# Replacements in a minibinder against archaeal thioredoxin

Target, thioredoxin from Archaea: MASPVDVDENRLDGFLGDNPVAVIDFWGVSCMPCKVMDPLIDQLAEEYSGRCAFGKFRVDGKWKLVGRRYNVMSVPTLLVYKDGKNVKRMTGYSPRSTIKTLRDTIEALV

Starting minibinder: DNAEEEDQRRFERHSRRIRRKLRRRGSLDFFIEGAYIVGDAAYARVVNLRTKKTEVYRFDPRTDRLTLIQ

This is the structural model for those sequences.
Amino acid sequence: MASPVDVDENRLDGFLGDNPVAVIDFWGVSCMPCKVMDPLIDQLAEEYSGRCAFGKFRVDGKWKLVGRRYNVMSVPTLLVYKDGKNVKRMTGYSPRSTIKTLRDTIEALV
Amino acid sequence: DNAEEEDQRRFERHSRRIRRKLRRRGSLDFFIEGAYIVGDAAYARVVNLRTKKTEVYRFDPRTDRLTLIQ
């Protein structure tokens, strides 16, 4: 059983080091489309348990930090990593494409 | 995927239009929170990082119109 792991700027590097394929979901408390994505991300985390790790990064109070360090200027934002390198960035939520594209991206990496 | 590429371009255009509008108004520090697409329109909630006030914008790429809706 796998669930997304809460990460922050102090834990992210270790998380990426421990997980060759990882997805980081940047989200905020007032972000309604982030909430719509939550059950969909949970389903993917279960589906890819053992092959792709999922982390959630809360941006509230850290807006300037995530912009400077990760170039995340909006939420929701999904960053996909392979061996610690960011290989895909998806900004915003589109019902027709976001989850499908994420799944396709993960499949190409695992 | 063509749909993903199109949606990302819409988000980029929407973000660029919002950032341009805010900079002309003298707002230098903001974050886009809650970006999403419904049909052909994009929506975004913008947080002013100095005042913490928020605004919601709708962007219509067919008319290039940015509308403050909240």
């Amino acid at each position: 059983m796998a669930s997304p792991v809460d990460v922050d700027e102090n834990r992210l590097d270790g998380f990426l080091g421990d997980n060759p394929v990882a997805v980081i979901d940047f989200w905020g408390v007032s972000c309604m489309p982030c909430k719509v994505m939550d059950p969909l991300i949970d389903q993917l985390a279960e589906e890819y348990s053992g092959r792709c790790a999922f982390g959630k990064f809360r941006v509230d109070g850290k807006w300037k930090l995530v912009g400077r360090r990760y170039n995340v200027m909006s939420v929701p934002t999904l960053l996909v990593y392979k061996d610690g390198k960011n290989v895909k960035r998806m900004t915003g939520y589109s019902p027709r494409s976001t989850i499908k594209t994420l799944r396709d991206t993960i499949e190409a990496l695992v | 995927d063509n749909a993903e590429e199109e949606d990302q371009r819409r988000f980029e255009r929407h973000s660029r239009r919002i950032r341009r509008k805010l900079r002309r108004r003298g707002s230098l520090d903001f974050f886009i929170e809650g970006a999403y697409i419904v049909g052909d329109a994009a929506y975004a909630r913008v947080v002013n990082l100095r005042t913490k006030k928020t605004e919601v914008y709708r962007f219509d790429p067919r008319t290039d119109r940015l509308t403050l809706i909240q």

All structures and binding outcomes here are computed predictions, with no experimental affinity data behind them.

## The first strand and the start of the first helix

The first candidate, I37A in the binder's first strand, was predicted to strengthen binding greatly. Like isoleucine, alanine made a backbone hydrogen bond with target Y93 and rested against target S94. Farther off, binder N2 gained a hydrogen bond to target D104, and binder E4 traded its salt bridge with target K88 for packing against S97 and K100. Binder D1 and A3 lost their contacts. The smaller side chain may have let the binder settle differently against the target. I37A became the incumbent.

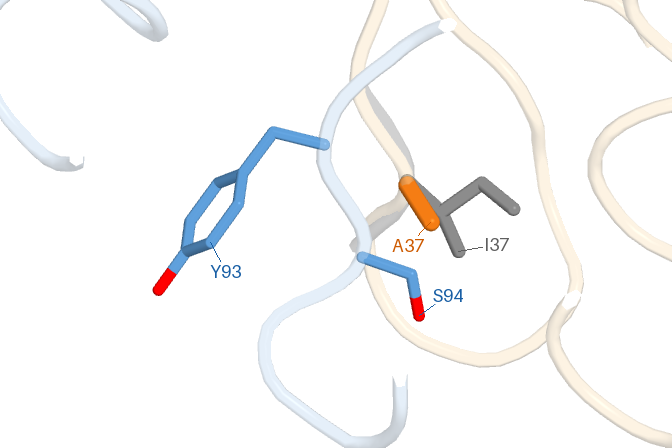
I37A beside target Y93 and S94, with the old side chain in gray, the new one in orange and target residues in blue. The close-ups each come from a single predicted structure, whose polar contacts are dashed; the discussion ignores those that don't recur across predictions.

A3P and E4A, made together at the start of the first helix, were predicted to strengthen binding. Position 3 had no steady target contact before or after. At position 4, alanine gave up glutamate's salt bridge with target K100 but still packed against that residue, and its backbone formed a hydrogen bond to target T101. Binder E5 also came to rest on T101, while binder D7 lost hydrogen bonds to target S94 and S97. Proline often suits a helix's first turn, and alanine may have allowed a closer approach, but neither was tested alone. Both were carried into the new incumbent.

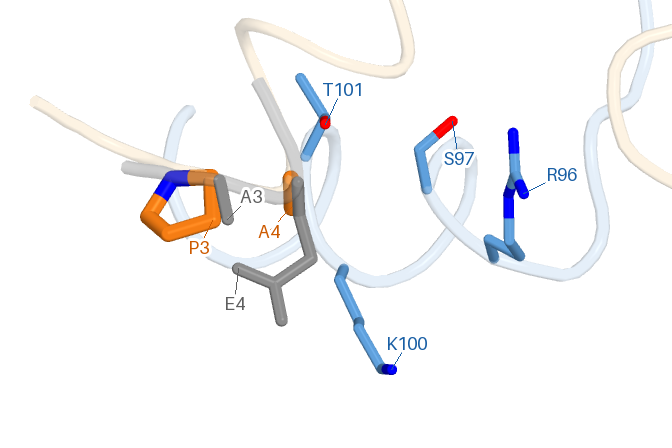
E4A and A3P near target R96, S97, K100 and T101.

## Aromatic side chains and the W63 patch

Predicted binding weakened with F11Y, in the first helix. Phenylalanine had lain against target G92, Y93 and S94, whereas tyrosine kept G92 and S94 but lost Y93. The added hydroxyl found no hydrogen-bond partner on the target and may have displaced the ring. The replacement was dropped.

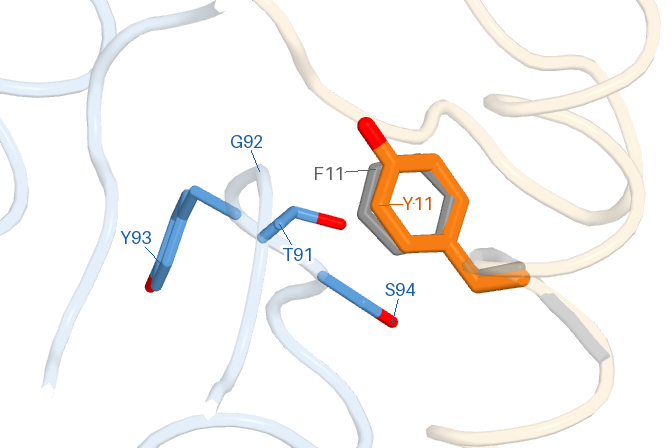
F11Y beside target T91, G92, Y93 and S94.

The next candidate combined F31Y and A35K in the first strand and was predicted to weaken binding. Binder F31 had occupied a largely hydrophobic patch formed by target V59, W63, V66, V72, M73, S74 and V75. Tyrosine reached only W63 and M73. Lysine at 35 preserved the backbone hydrogen bonds with target V75 and Y93, added a hydrogen bond to T91, and packed against T91 and G92. The salt bridge between binder D29 and target K64 disappeared. Poorer packing at 31 was a plausible cause, though the two effects could not be separated. Neither replacement was kept.

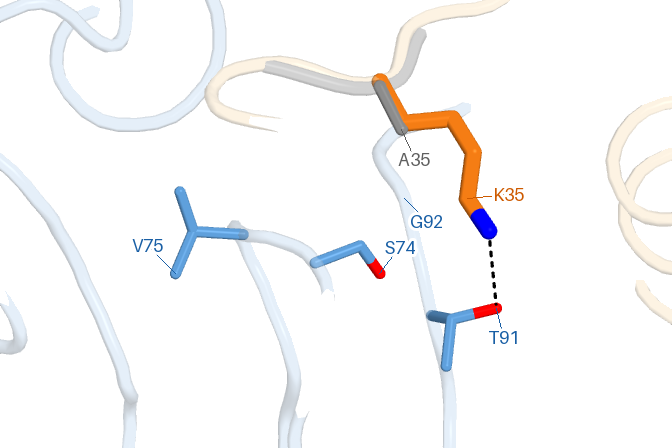
A35K with target S74, V75, T91 and G92.

K52I, in the third strand, was also predicted to weaken binding. Lysine had only grazed target W63, and isoleucine did no more, while binder Y36 lost its packing against target M32. The replacement thus removed a charge without gaining a hydrophobic contact. The incumbent stood.

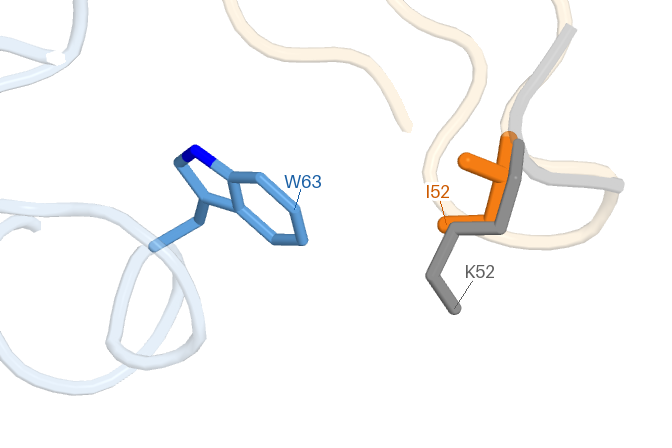
K52I near target W63.

## Along the first strand and its neighbors

A37Q left predicted binding about the same. Glutamine retained the backbone bond with target Y93 and the packing against S94, and added a hydrogen bond to S94. Position 37 could therefore accommodate a longer side chain, perhaps because a flexible, neutral amide suited the neighboring serine. With no clear gain, alanine stayed.

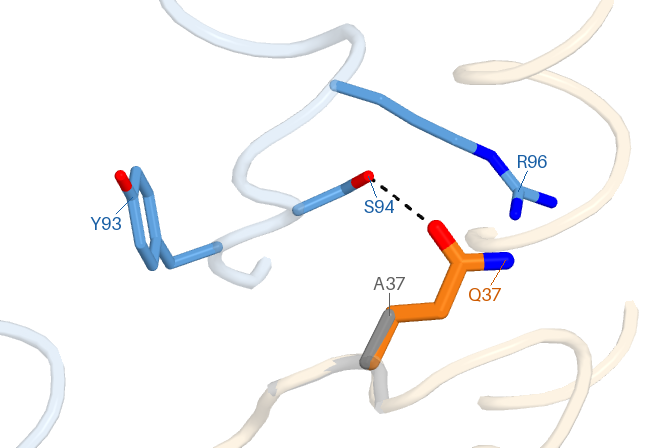
A37Q with target Y93, S94 and R96.

Pairing A37H with the loop replacement L49I was predicted to weaken binding sharply. Histidine kept the backbone bond with target Y93 and packed against G92 as well as S94. Isoleucine at 49 touched target W63 and K64, just as leucine had. Some contacts appeared elsewhere, but binder N2, E5 and Q8 lost interactions with target D104, T101 and the T98 backbone, respectively. A rigid ring at 37 may have shifted the first helix, although L49I could also have contributed. Both were discarded.

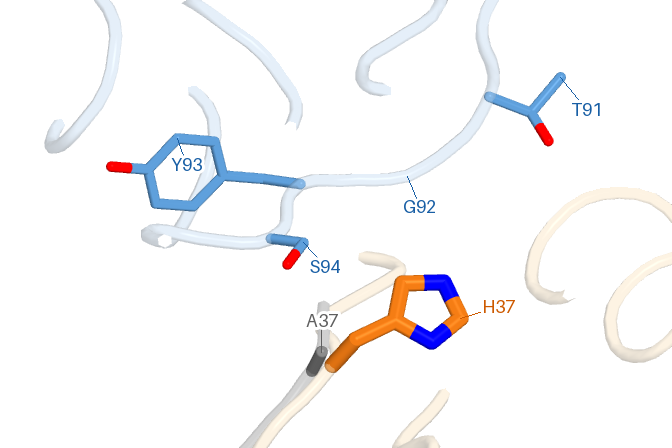
A37H beside target T91, G92, Y93 and S94.

E33L, in the first strand, brought a large predicted weakening of binding. Glutamate had made only glancing contact with target S30, C31, W63 and V75, while leucine packed against W63. The contacts did not explain the size of the loss. Glutamate was retained.

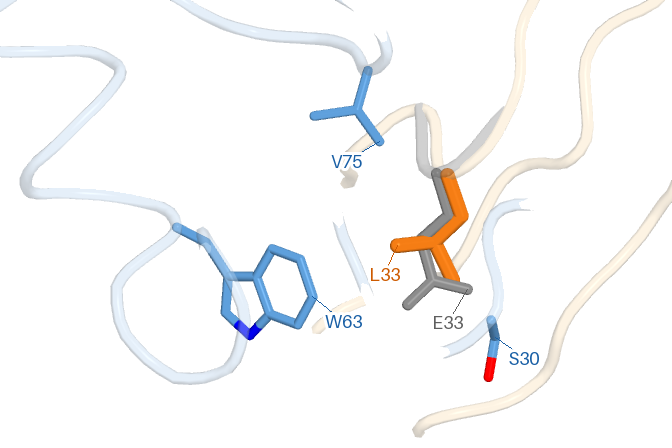
E33L near target S30, W63 and V75.

The A37K candidate was predicted to weaken binding. Lysine preserved alanine's contacts with target Y93 and S94 but put a positive charge near target R96. Binder D7 regained its hydrogen bonds to target S94 and S97, and binder E5 left target T101. Repulsion from R96 could explain why lysine fared worse than the similarly long but neutral glutamine. It was not adopted.

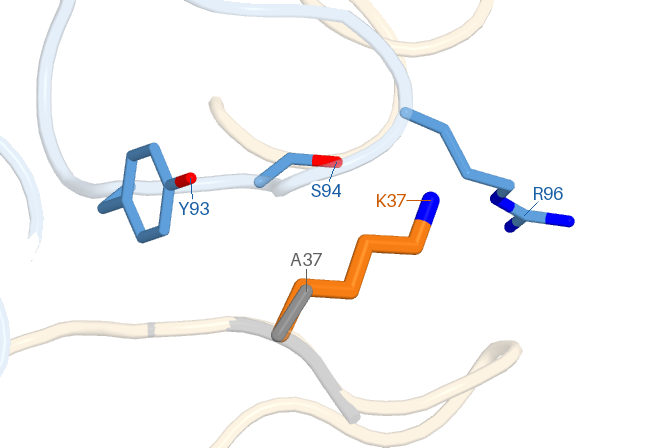
A37K with target Y93, S94 and R96.

With A37L, predicted binding weakened greatly. Leucine kept the same backbone bond with target Y93 and packing against S94, but binder N2, E5 and Q8 lost interactions with target D104, T101 and S97, respectively. New contacts from binder D7 and Y36 did not compensate. Together with the starting isoleucine, this suggested that branched hydrophobic bulk fitted poorly at this polar spot, where alanine was small enough and glutamine could hydrogen-bond. The incumbent was unchanged.

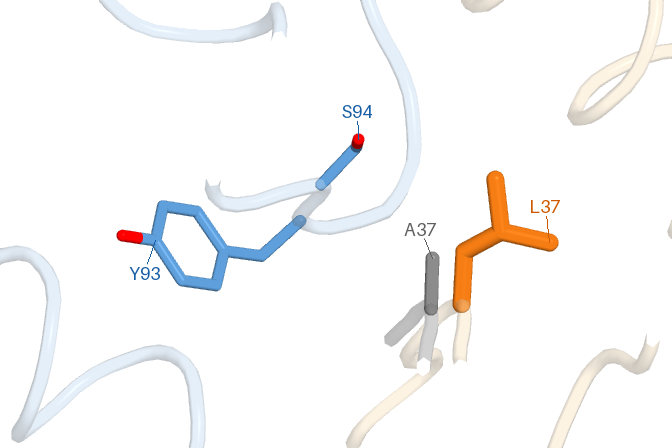
A37L beside target Y93 and S94.

## Around target W63 and P33

K52M was predicted to weaken binding. Methionine packed against target W63, which lysine had only brushed, and binder D7 gained hydrogen bonds to target S94 and S97. These gains offered no explanation for the outcome. Since isoleucine had also fared worse, lysine's charge or polarity may have mattered at 52, and it was left in place.

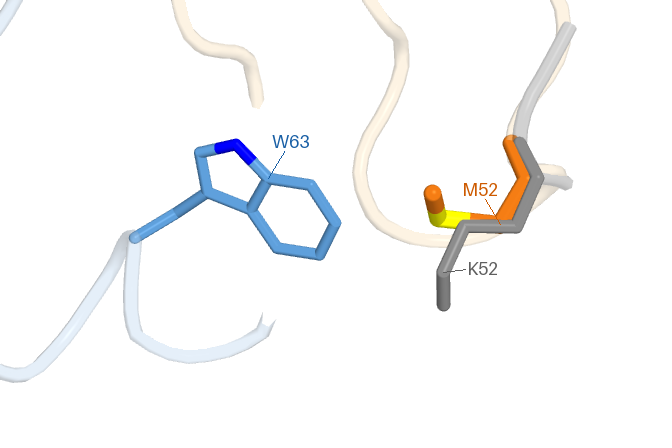
K52M near target W63.

F31M was predicted to weaken binding severely. Methionine held on to target W63 and M73 but lost phenylalanine's contacts with V59, V66, V72, S74 and V75. The salt bridge from binder D29 to target K64 went too. The same losses had appeared in the candidate containing F31Y, but here the replacement stood alone. The patch seemed to need a flat, wholly nonpolar ring, so F31 stayed.

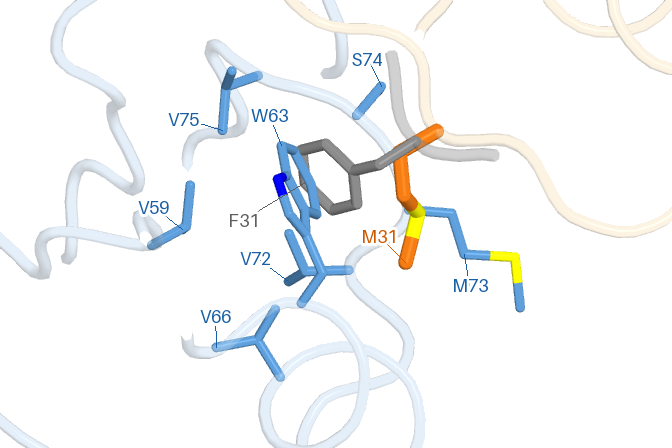
F31M among target V59, W63, V66, V72, M73, S74 and V75.

Binding was predicted to weaken greatly with G34F, in the first strand. Phenylalanine kept glycine's backbone hydrogen bond with target V75 and added packing against target P33. However, binder E5, D7 and E12, all in the first helix, lost their packing against target T101, S97 and M90, respectively. A large ring where the strand ran so close to the target may have pushed the binder out of position. Glycine was kept.

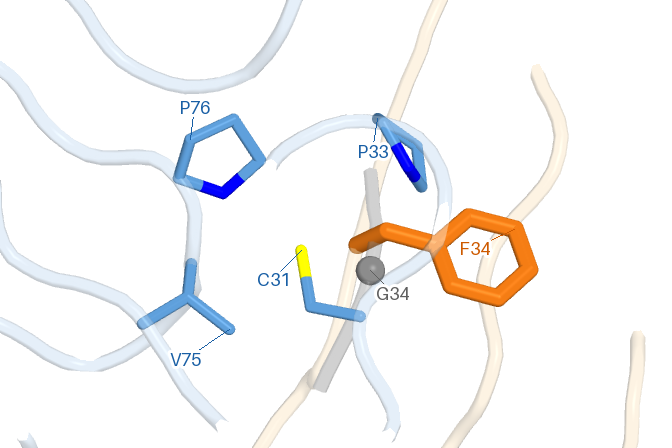
G34F with target C31, P33, V75 and P76.

## The interface margins and the first helix

N2G, in the binder's N-terminal loop, made no appreciable difference to predicted binding. Asparagine had hydrogen-bonded to target D104, whereas glycine had no steady contact. That bond apparently contributed little, as is common for polar contacts on a mobile chain end. The incumbent kept N2.

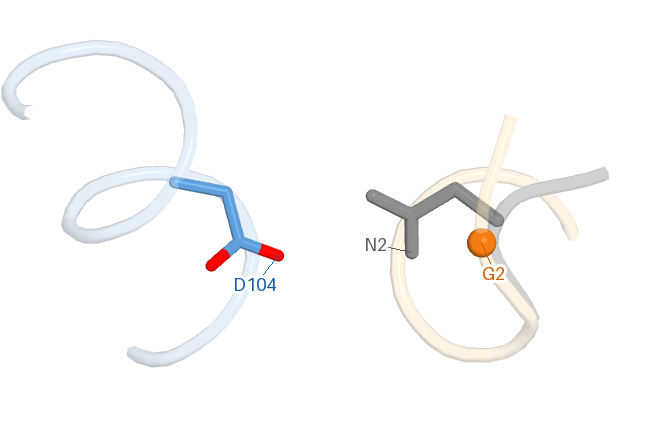
N2G near target D104.

R45F, in the second strand, was predicted to weaken binding by a wide margin. Arginine had made only faint contact with target S30, and phenylalanine made no lasting contact at all. Binder E5 lost target T101, while binder D7 gained hydrogen bonds to target S94 and S97. These changes hardly accounted for so large an effect, and arginine may instead have supported the binder's own fold or charge balance. The replacement was set aside.

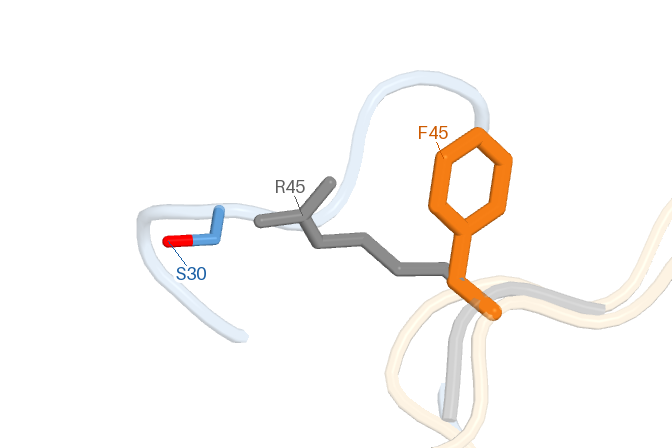
R45F near target S30.

In the first helix, A4Q was predicted to weaken binding. Glutamine still packed against target K100, but alanine's backbone hydrogen bond to target T101 was lost, along with the packing of binder E5 on T101. The longer side chain may have held this end of the helix away from the target. Alanine remained.

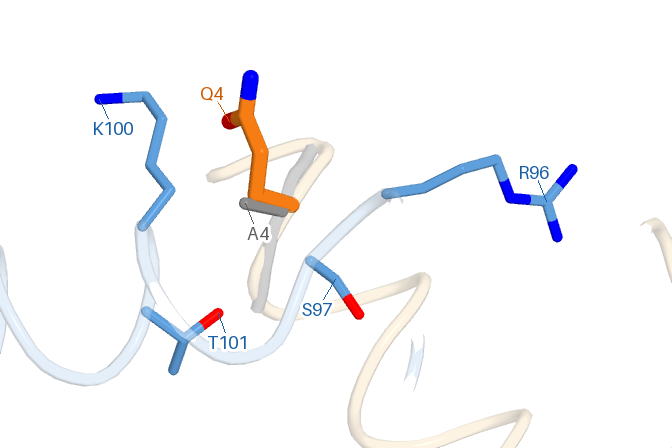
A4Q with target R96, S97, K100 and T101.

For A4R, the predicted weakening of binding was large. Arginine packed against target K100 and formed a salt bridge with target D104, yet the same contacts with T101 were lost. Glutamate, glutamine and arginine had all lacked the backbone bond that alanine made, which pointed to small size mattering more here than charge pairing. The incumbent again stood.

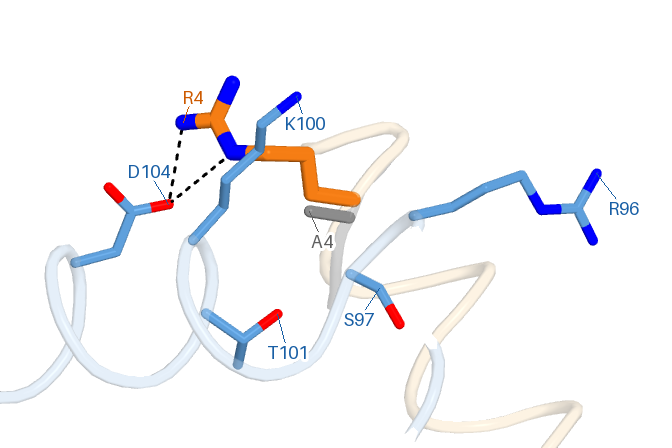
A4R with target R96, S97, K100, T101 and D104.

S15L, farther along the first helix, was predicted to strengthen binding. Serine had made no steady target contact, whereas leucine reached target T91 and packed against it. Leucine favors helices and could cover threonine's methyl group, so both effects may have helped. Binder D7 gained a hydrogen bond to target S97, and binder E5 lost its packing on target T101, showing that this last contact was not essential. S15L joined the incumbent.

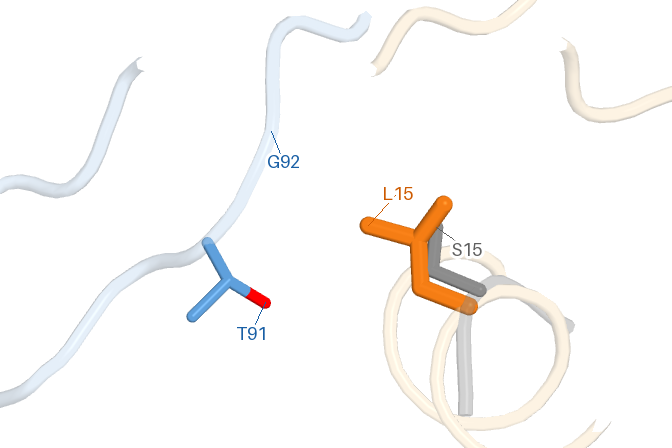
S15L beside target T91 and G92.

## What the target wants from a binder

The best design carried A3P, E4A, S15L and I37A. It was predicted to bind far more strongly than the starting design, with a confidently modelled interface.

Final sequence: DNPAEEDQRRFERHLRRIRRKLRRRGSLDFFIEGAYAVGDAAYARVVNLRTKKTEVYRFDPRTDRLTLIQ

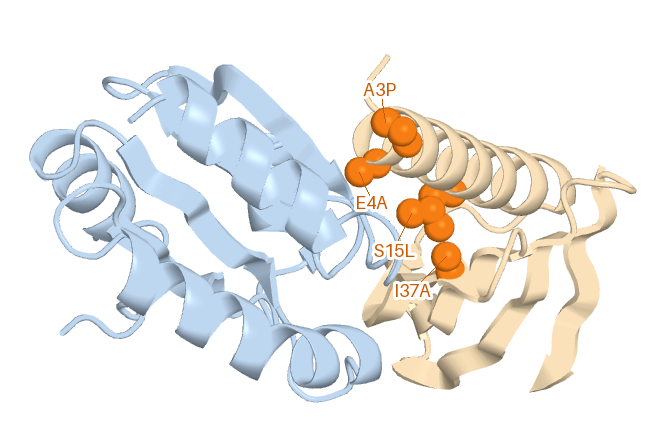
The whole final complex, with the target in pale blue, the binder in pale orange and side chains that differ from the start as orange spheres.

The modelled interface rested on the binder's first strand and first helix. Strand residues I32, A35 and A37 made backbone hydrogen bonds with target M73, V75 and Y93. Along this strand, the predictions favored phenylalanine at 31 for the hydrophobic patch around target W63 and V75, glycine over a bulky ring at 34, and alanine at 37, where glutamine was also tolerated.

In the helix, they favored alanine at 4 near target K100 and T101, introduced together with proline at 3. They also favored phenylalanine at 11 against target G92 to S94 and leucine at 15 against target T91. Polar contacts surrounded this packing: binder Q8 hydrogen-bonded to target T91, S97 and T98, and salt bridges joined binder D7 and D40 to target R96, binder E5 to target K88, and binder D29 to target K64. These binder residues were never replaced, so their individual worth remained unknown.

The predictions disfavored long side chains at 4, tyrosine at 11, methionine at 31, and branched hydrophobic or positively charged side chains at 37. They also disfavored the hydrophobic replacements tried at binder E33, R45 and K52, even though those charged residues had made little direct contact when replaced. An added contact was no guarantee of stronger predicted binding, particularly when it came at the cost of backbone bonds or packing elsewhere.